# Designing a minibinder against PurS

The target is PurS from Lactobacillales, a subunit of the purine biosynthesis enzyme phosphoribosylformylglycinamidine synthase. The site comprises a β-sheet edge, the adjoining sheet face, and a neighboring helix and loop.

Target sequence: MAKQVEIYVTYKPSVFDPQGEAVKNALYRMDYETVKEVRIGKYFELTIEEDNQPIETVIEEICDRLLANIQIETYQYKIMEEVY

Starting binder, 94 residues: NEEEEEEEEDEGEIEFWIKLGPGHIFRVIIEKEEDEEEEITQEEAQEIADDTLEAIKKDPSAAERILKALKKQSNRLVIIVAVVVIVAIIILNN

Every structure and binding effect here comes from computation rather than measurement. The binder's second strand pairs with the target's edge strand through backbone hydrogen bonds. Each trial makes replacements in the incumbent, the best design so far. Target residues are marked "target"; all others belong to the binder.

## The paired strands and their surroundings

Q: In trial 1, F26 rests against target Q19, V23, V38 and I40, while N94 makes no lasting contact. True or false: F26T+N94H is predicted to favor binding.

A: False; it strongly disfavors predicted binding. T26 reaches only target I40, and P22 loses its backbone bond to target Y43. Short, polar threonine probably fills this hydrophobic patch poorly.

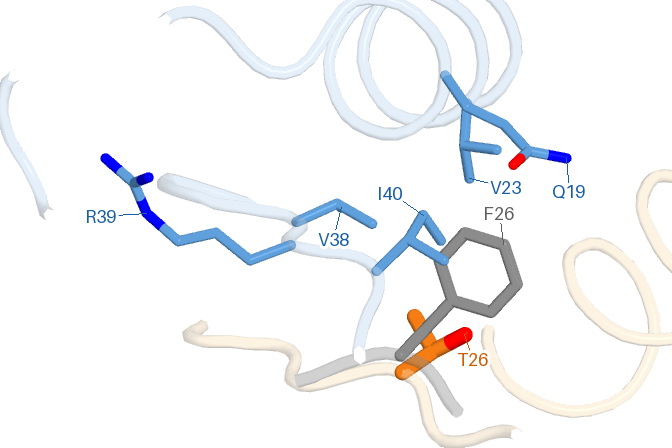
F26T beside target V23, V38 and I40, with the old side chain gray, the new one orange and target residues blue. Throughout, dashed lines are the polar contacts of just the one model drawn; the text follows the consensus of the predictions, so the two can differ.

Q: E31 bonds to the backbone of target T34 and touches target K36. If you tried F26Y+E31A (trial 2), what would you anticipate?

A: Essentially no predicted change. Both positions keep their contacts, plausibly because tyrosine preserves the ring and a backbone bond needs no glutamate.

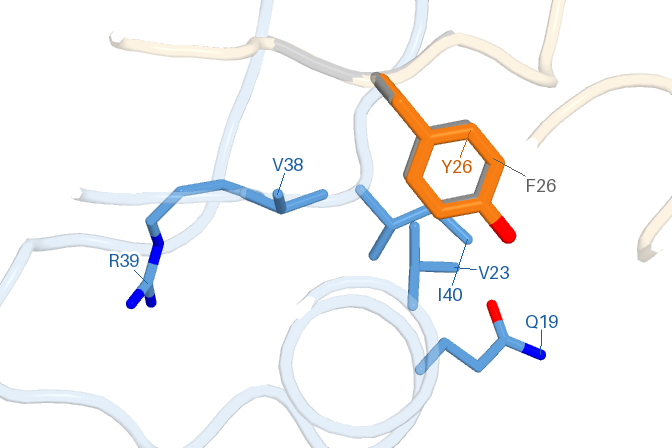
F26Y beside target Q19, V23, V38 and I40.

Q: R76 grazes target T34, while L67 and I86 lack steady contacts. What does L67Q+R76E+I86K (trial 3) do to predicted affinity?

A: It leaves it about the same. None of the new residues engages the target, which may explain the tolerance.

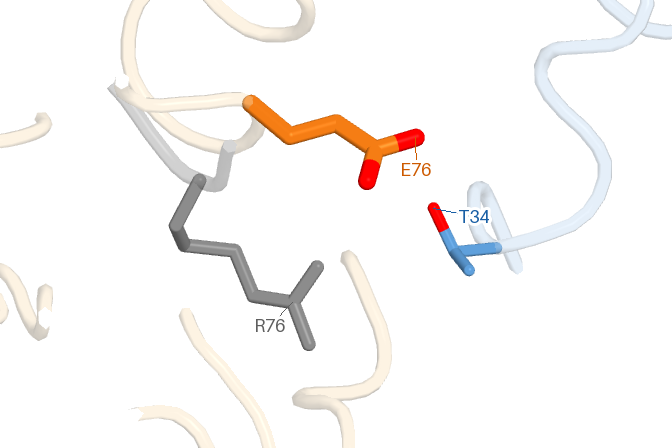
R76E near target T34.

Q: R27 forms a salt bridge with target E37, touches target T10 and bonds to the backbone of target R39. A82 has no steady partner. Should I expect R27T+A82N (trial 4) to boost binding?

A: No, expect a decline. T27 keeps only the backbone bond. N82 hydrogen-bonds to target Y32, which I79 no longer touches. The lost salt bridge probably outweighs the new bond.

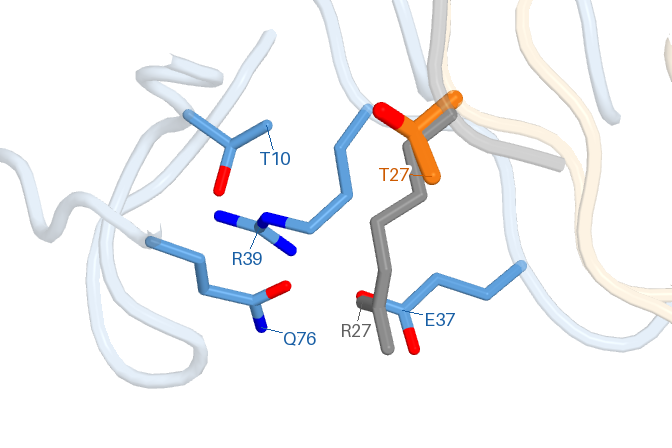
R27T beside target T10, E37 and R39.

Q: E13 lies against target K36 in a salt bridge. With E13D+R76E (trial 5), would the modelled binder hold more firmly?

A: No, about as firmly as before. E76 again makes no steady contact, and D13 retains the bridge, suggesting that charge matters more than length here.

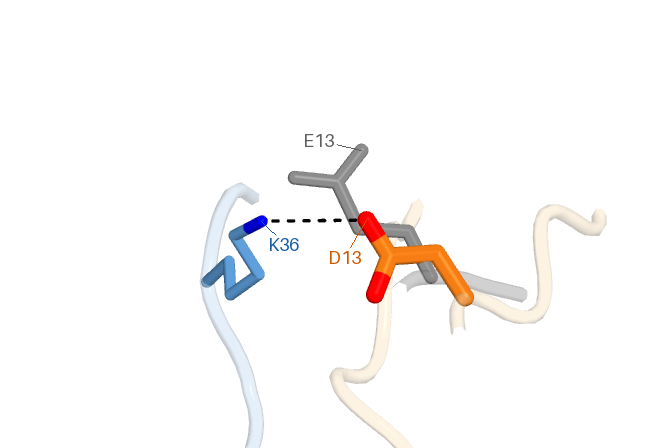
E13D beside target K36.

Q: V28 touches target V38, while I90 has no steady partner. Describe the change in predicted affinity from E13R+V28T+I90F (trial 6).

A: Predicted affinity falls. F90 reaches target A22 and V23, but R13 and T28 only brush the target. Like charges near target K36 and polarity beside target V38 could both contribute.

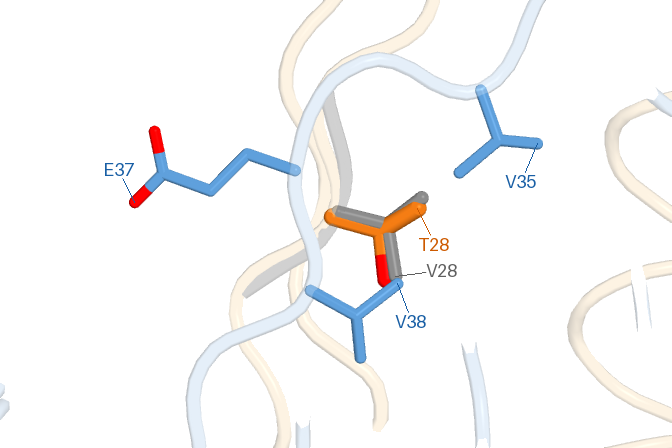
V28T beside target V35, E37 and V38.

## The fourth helix

Q: V83 grazes target L27. True or false: V83E+I90V (trial 7) is predicted to favor binding.

A: False; predicted binding is essentially unaffected. E83 meets target M30 and hydrogen-bonds to target Y32, while V90 stays uninvolved. I79 loses target Y32, perhaps cancelling the gain.

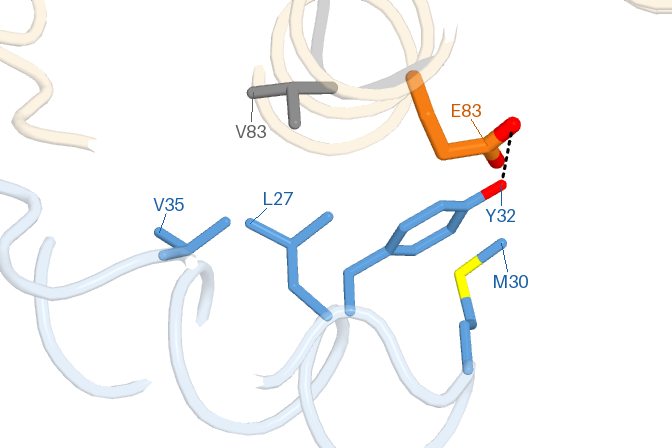
V83E beside target L27, M30 and Y32.

Q: Next to V83, V84 has no lasting target contact. What would you anticipate from V83A+V84A (trial 8)?

A: A predicted improvement, and this becomes the incumbent. A83 settles against target Y32, A84 against target L27, and F26 adds target G20. Small, helix-favoring alanines may let the helix sit closer.

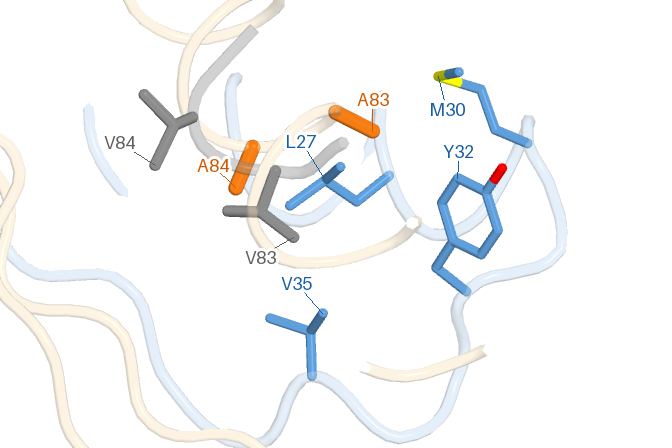
V83A+V84A beside target L27, M30 and Y32.

Q: I79 rests on target Y32, and A88 brushes target V23. What does I79N+A88V (trial 9) do to predicted affinity?

A: It changes little. N79 keeps target Y32. V88 gains a fuller contact with target V23 as F26 loses target G20 and V23, possibly an even trade.

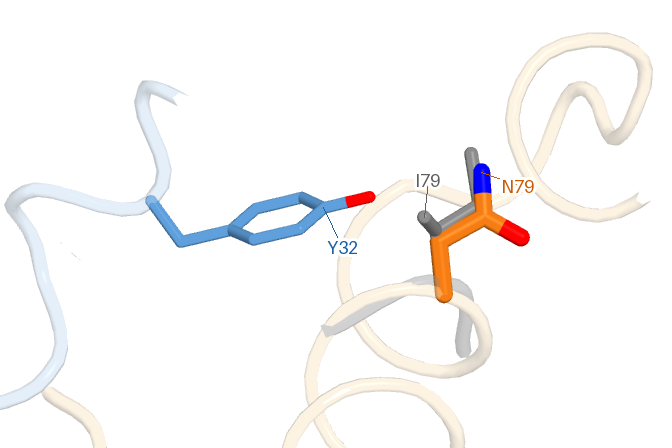
I79N beside target Y32.

## Across the hairpin and helix

Q: P22 bonds to the backbone of target Y43, H24 grazes target G41, and I79 touches target Y32. Should I expect P22L+H24Y+I79A (trial 10) to boost binding?

A: No, expect a steep decline. No reliable bound arrangement emerges, so contacts cannot explain it.

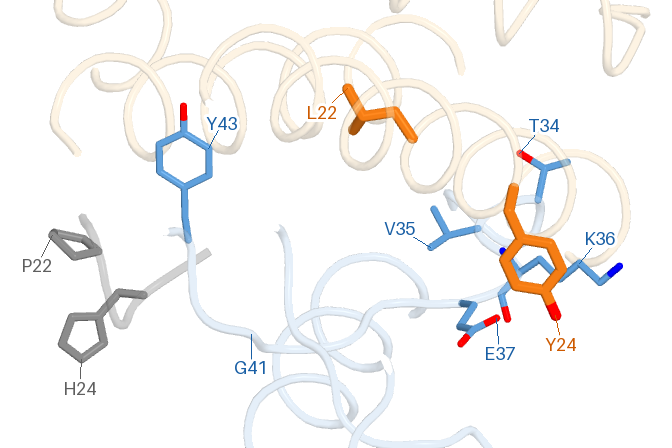
P22L+H24Y overlaid on the incumbent's pose, with target K36, E37, G41 and Y43.

Q: A84 touches target L27, I91 covers target A22 and V23, and L92 skims target Q19. With A84K+I91A+L92I (trial 11), would the modelled binder hold more firmly?

A: No, far less firmly. All three positions lose contact, and A83 leaves target Y32. A long, charged lysine and reduced bulk at 91 may unseat the helix.

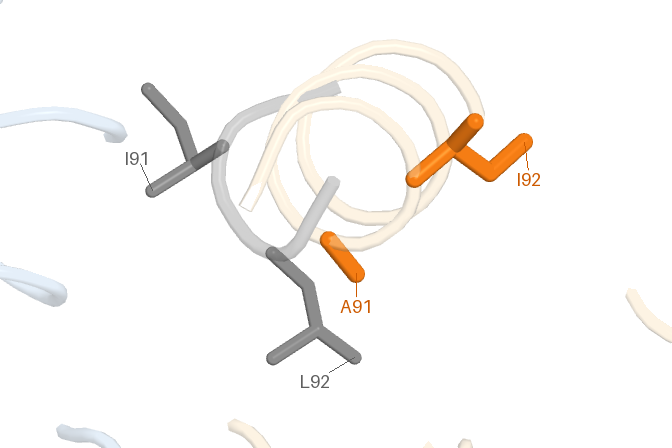
I91A+L92I, with the earlier binder overlaid on the variant's pose.

Q: W17 spans target Y8, T10 and Q76, V28 touches target V38, and I80 meets target Y32. Describe the effect of W17I+V28K+I80Y (trial 12).

A: Predicted affinity falls sharply. The binder cannot be placed with confidence, so disrupted hydrophobic packing is only a guess.

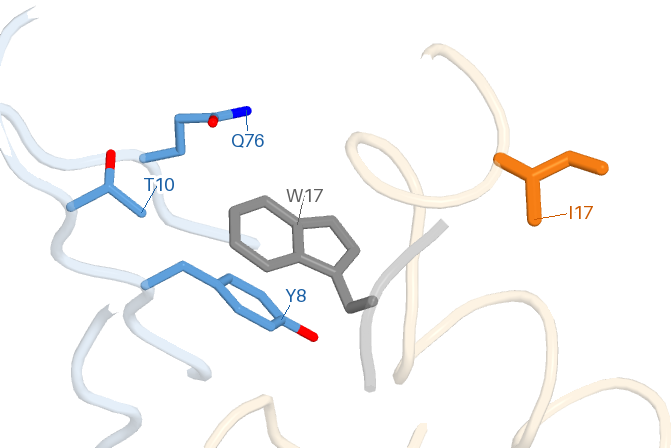
W17I overlaid on the incumbent's pose, with target Y8, T10 and Q76.

## The sheet edge and face

Q: F26 covers the patch around target V38, R27 pairs with target E37, and E33 touches target T34. True or false: F26Y+R27N+E33K (trial 13) is predicted to favor binding.

A: False; predicted binding suffers greatly. Y26 loses only target G20, and K33 keeps target T34. N27 hydrogen-bonds to target R39 but forfeits the salt bridge, the likeliest cause given tyrosine's earlier tolerance.

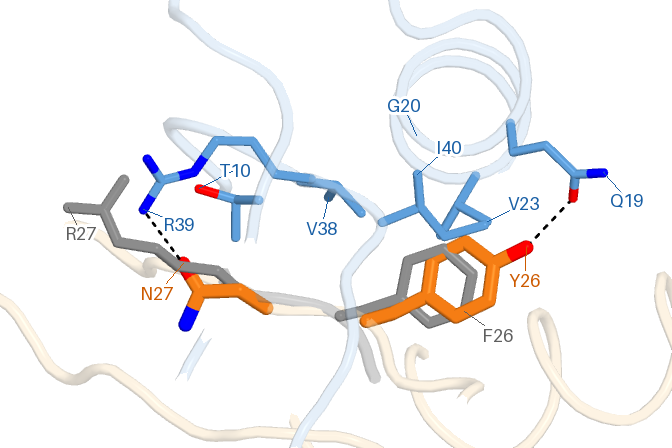
F26Y+R27N beside target T10, V38, R39 and I40.

Q: E2 has no steady partner, F26 touches target Q19, G20, V23, V38 and I40, and I79 meets target Y32. What would you anticipate from E2L+F26L+I79A (trial 14)?

A: A predicted improvement, giving a new incumbent. L2 stays uninvolved, L26 keeps target V38 and I40, and A79 keeps target Y32. K19 gains a salt bridge to target E6, and G23 a backbone bond to target Y43, while W17 and K19 leave target Y8. The hairpin may seat better, though no single replacement can be credited.

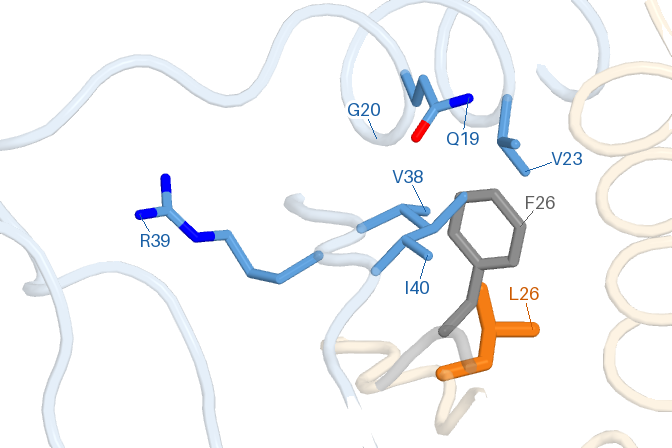
F26L beside target V23, V38 and I40.

Q: K19 pairs with target E6 and touches target Y43; I91 covers target Q19, A22 and V23. What does K19R+I91V (trial 15) do to predicted affinity?

A: It reduces it. R19 keeps target Y43 without the salt bridge, and the shorter V91 misses target Q19. Either loss could matter.

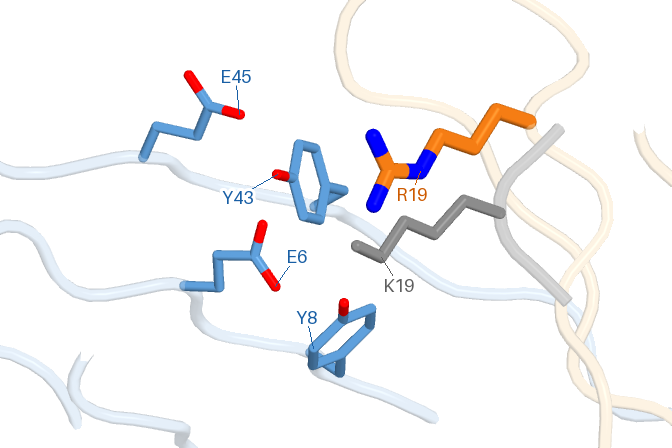
K19R beside target E6, Y8 and Y43.

Q: I25 lies over target Y8, G41 and Y43, bonding to the glycine's backbone. L70 brushes target Y32. Should I expect K19R+I25V+L70A (trial 16) to boost binding?

A: No, expect a large decline. R19 keeps the salt bridge this time, and V25 retains its partners, so their contacts explain little. A70 loses touch, L67 leaves target M30 and L26 leaves target V38, perhaps reflecting altered packing within the binder.

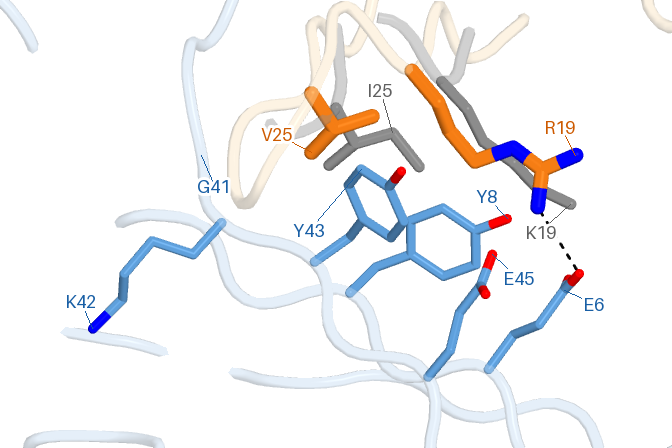
K19R+I25V beside target E6, Y8, G41 and Y43.

Q: R27 pairs with target E37, E33 touches target T34, and L92 meets target I40. With R27I+E33D+L92A (trial 17), would the modelled binder hold more firmly?

A: No, much less firmly. I27 keeps the backbone bond and touches target T10 and R39, but cannot form a salt bridge. The shorter D33 and A92 lose contact, probably compounding that loss.

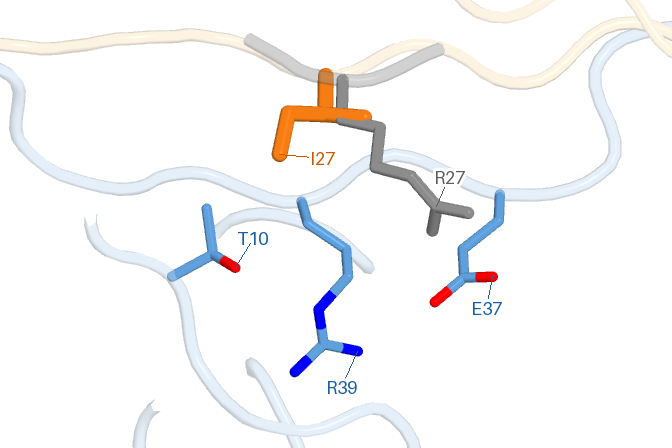
R27I beside target T10, E37 and R39.

Q: E13 pairs with target K36, H24 skims target I40 through Y43, and L70 grazes target Y32. Describe the effect of E13Q+H24Y+L70A (trial 18).

A: Predicted affinity drops steeply. Y24 rests on target I40, but Q13 and A70 disengage. Losing the charge at 13 is a plausible cause, although H24Y and L70A each appear in another large decline.

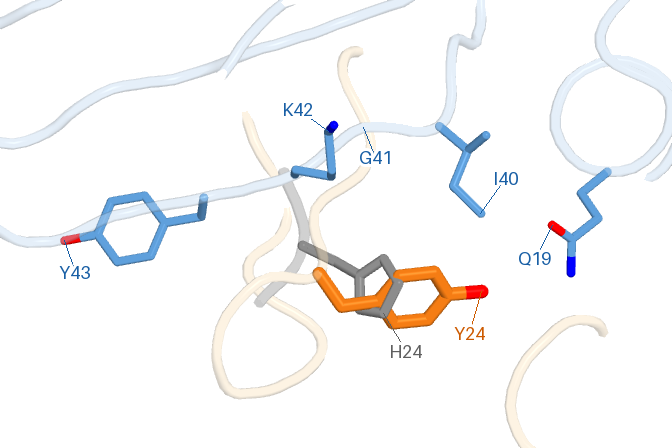
H24Y beside target Q19, I40, G41 and Y43.

Q: L26 touches target V38 and I40, and E13 pairs with target K36. True or false: E13A+L26I (trial 19) is predicted to favor binding.

A: False; predicted binding is far weaker. A13 loses target K36, I26 keeps only target I40, and K19 loses its salt bridge. Like threonine, isoleucine branches near the backbone, a shape that may suit position 26 poorly.

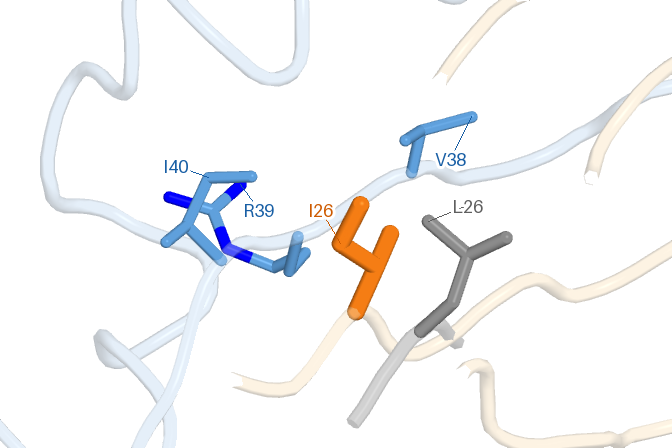
L26I beside target V38, R39 and I40.

## The whole interface

The best design comes from trial 14, carries E2L+F26L+I79A+V83A+V84A, and is predicted to bind far better than the start.

Final sequence: NLEEEEEEEDEGEIEFWIKLGPGHILRVIIEKEEDEEEEITQEEAQEIADDTLEAIKKDPSAAERILKALKKQSNRLVAIVAAAVIVAIIILNN

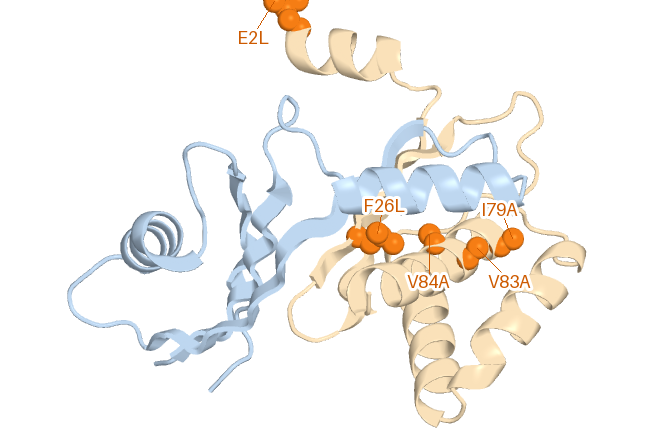
The final complex, with the target pale blue, the binder pale orange and side chains that differ from the start as orange spheres.

The predictions favor a strand paired with the target's edge through the backbones of I25, R27, I29 and E31, flanked by complementary charges: an acid at 13 for target K36, arginine at 27 for target E37, and lysine at 19 for target E6.

They also favor nonpolar packing. Position 26 suits leucine or an aromatic ring reaching target V38 and I40, while W17 and I25 cover the sheet face. The fourth helix does best with alanines at 83 and 84, while retaining the larger I91 against the target's helix and L92 against target I40.

The predictions argue against removing the salt bridges, placing β-branched residues at 26, putting polar residues at 28 or lysine at 84, introducing tyrosine at 24, and shrinking 70, 91 or 92. These preferences remain inferences, because every trial combines replacements.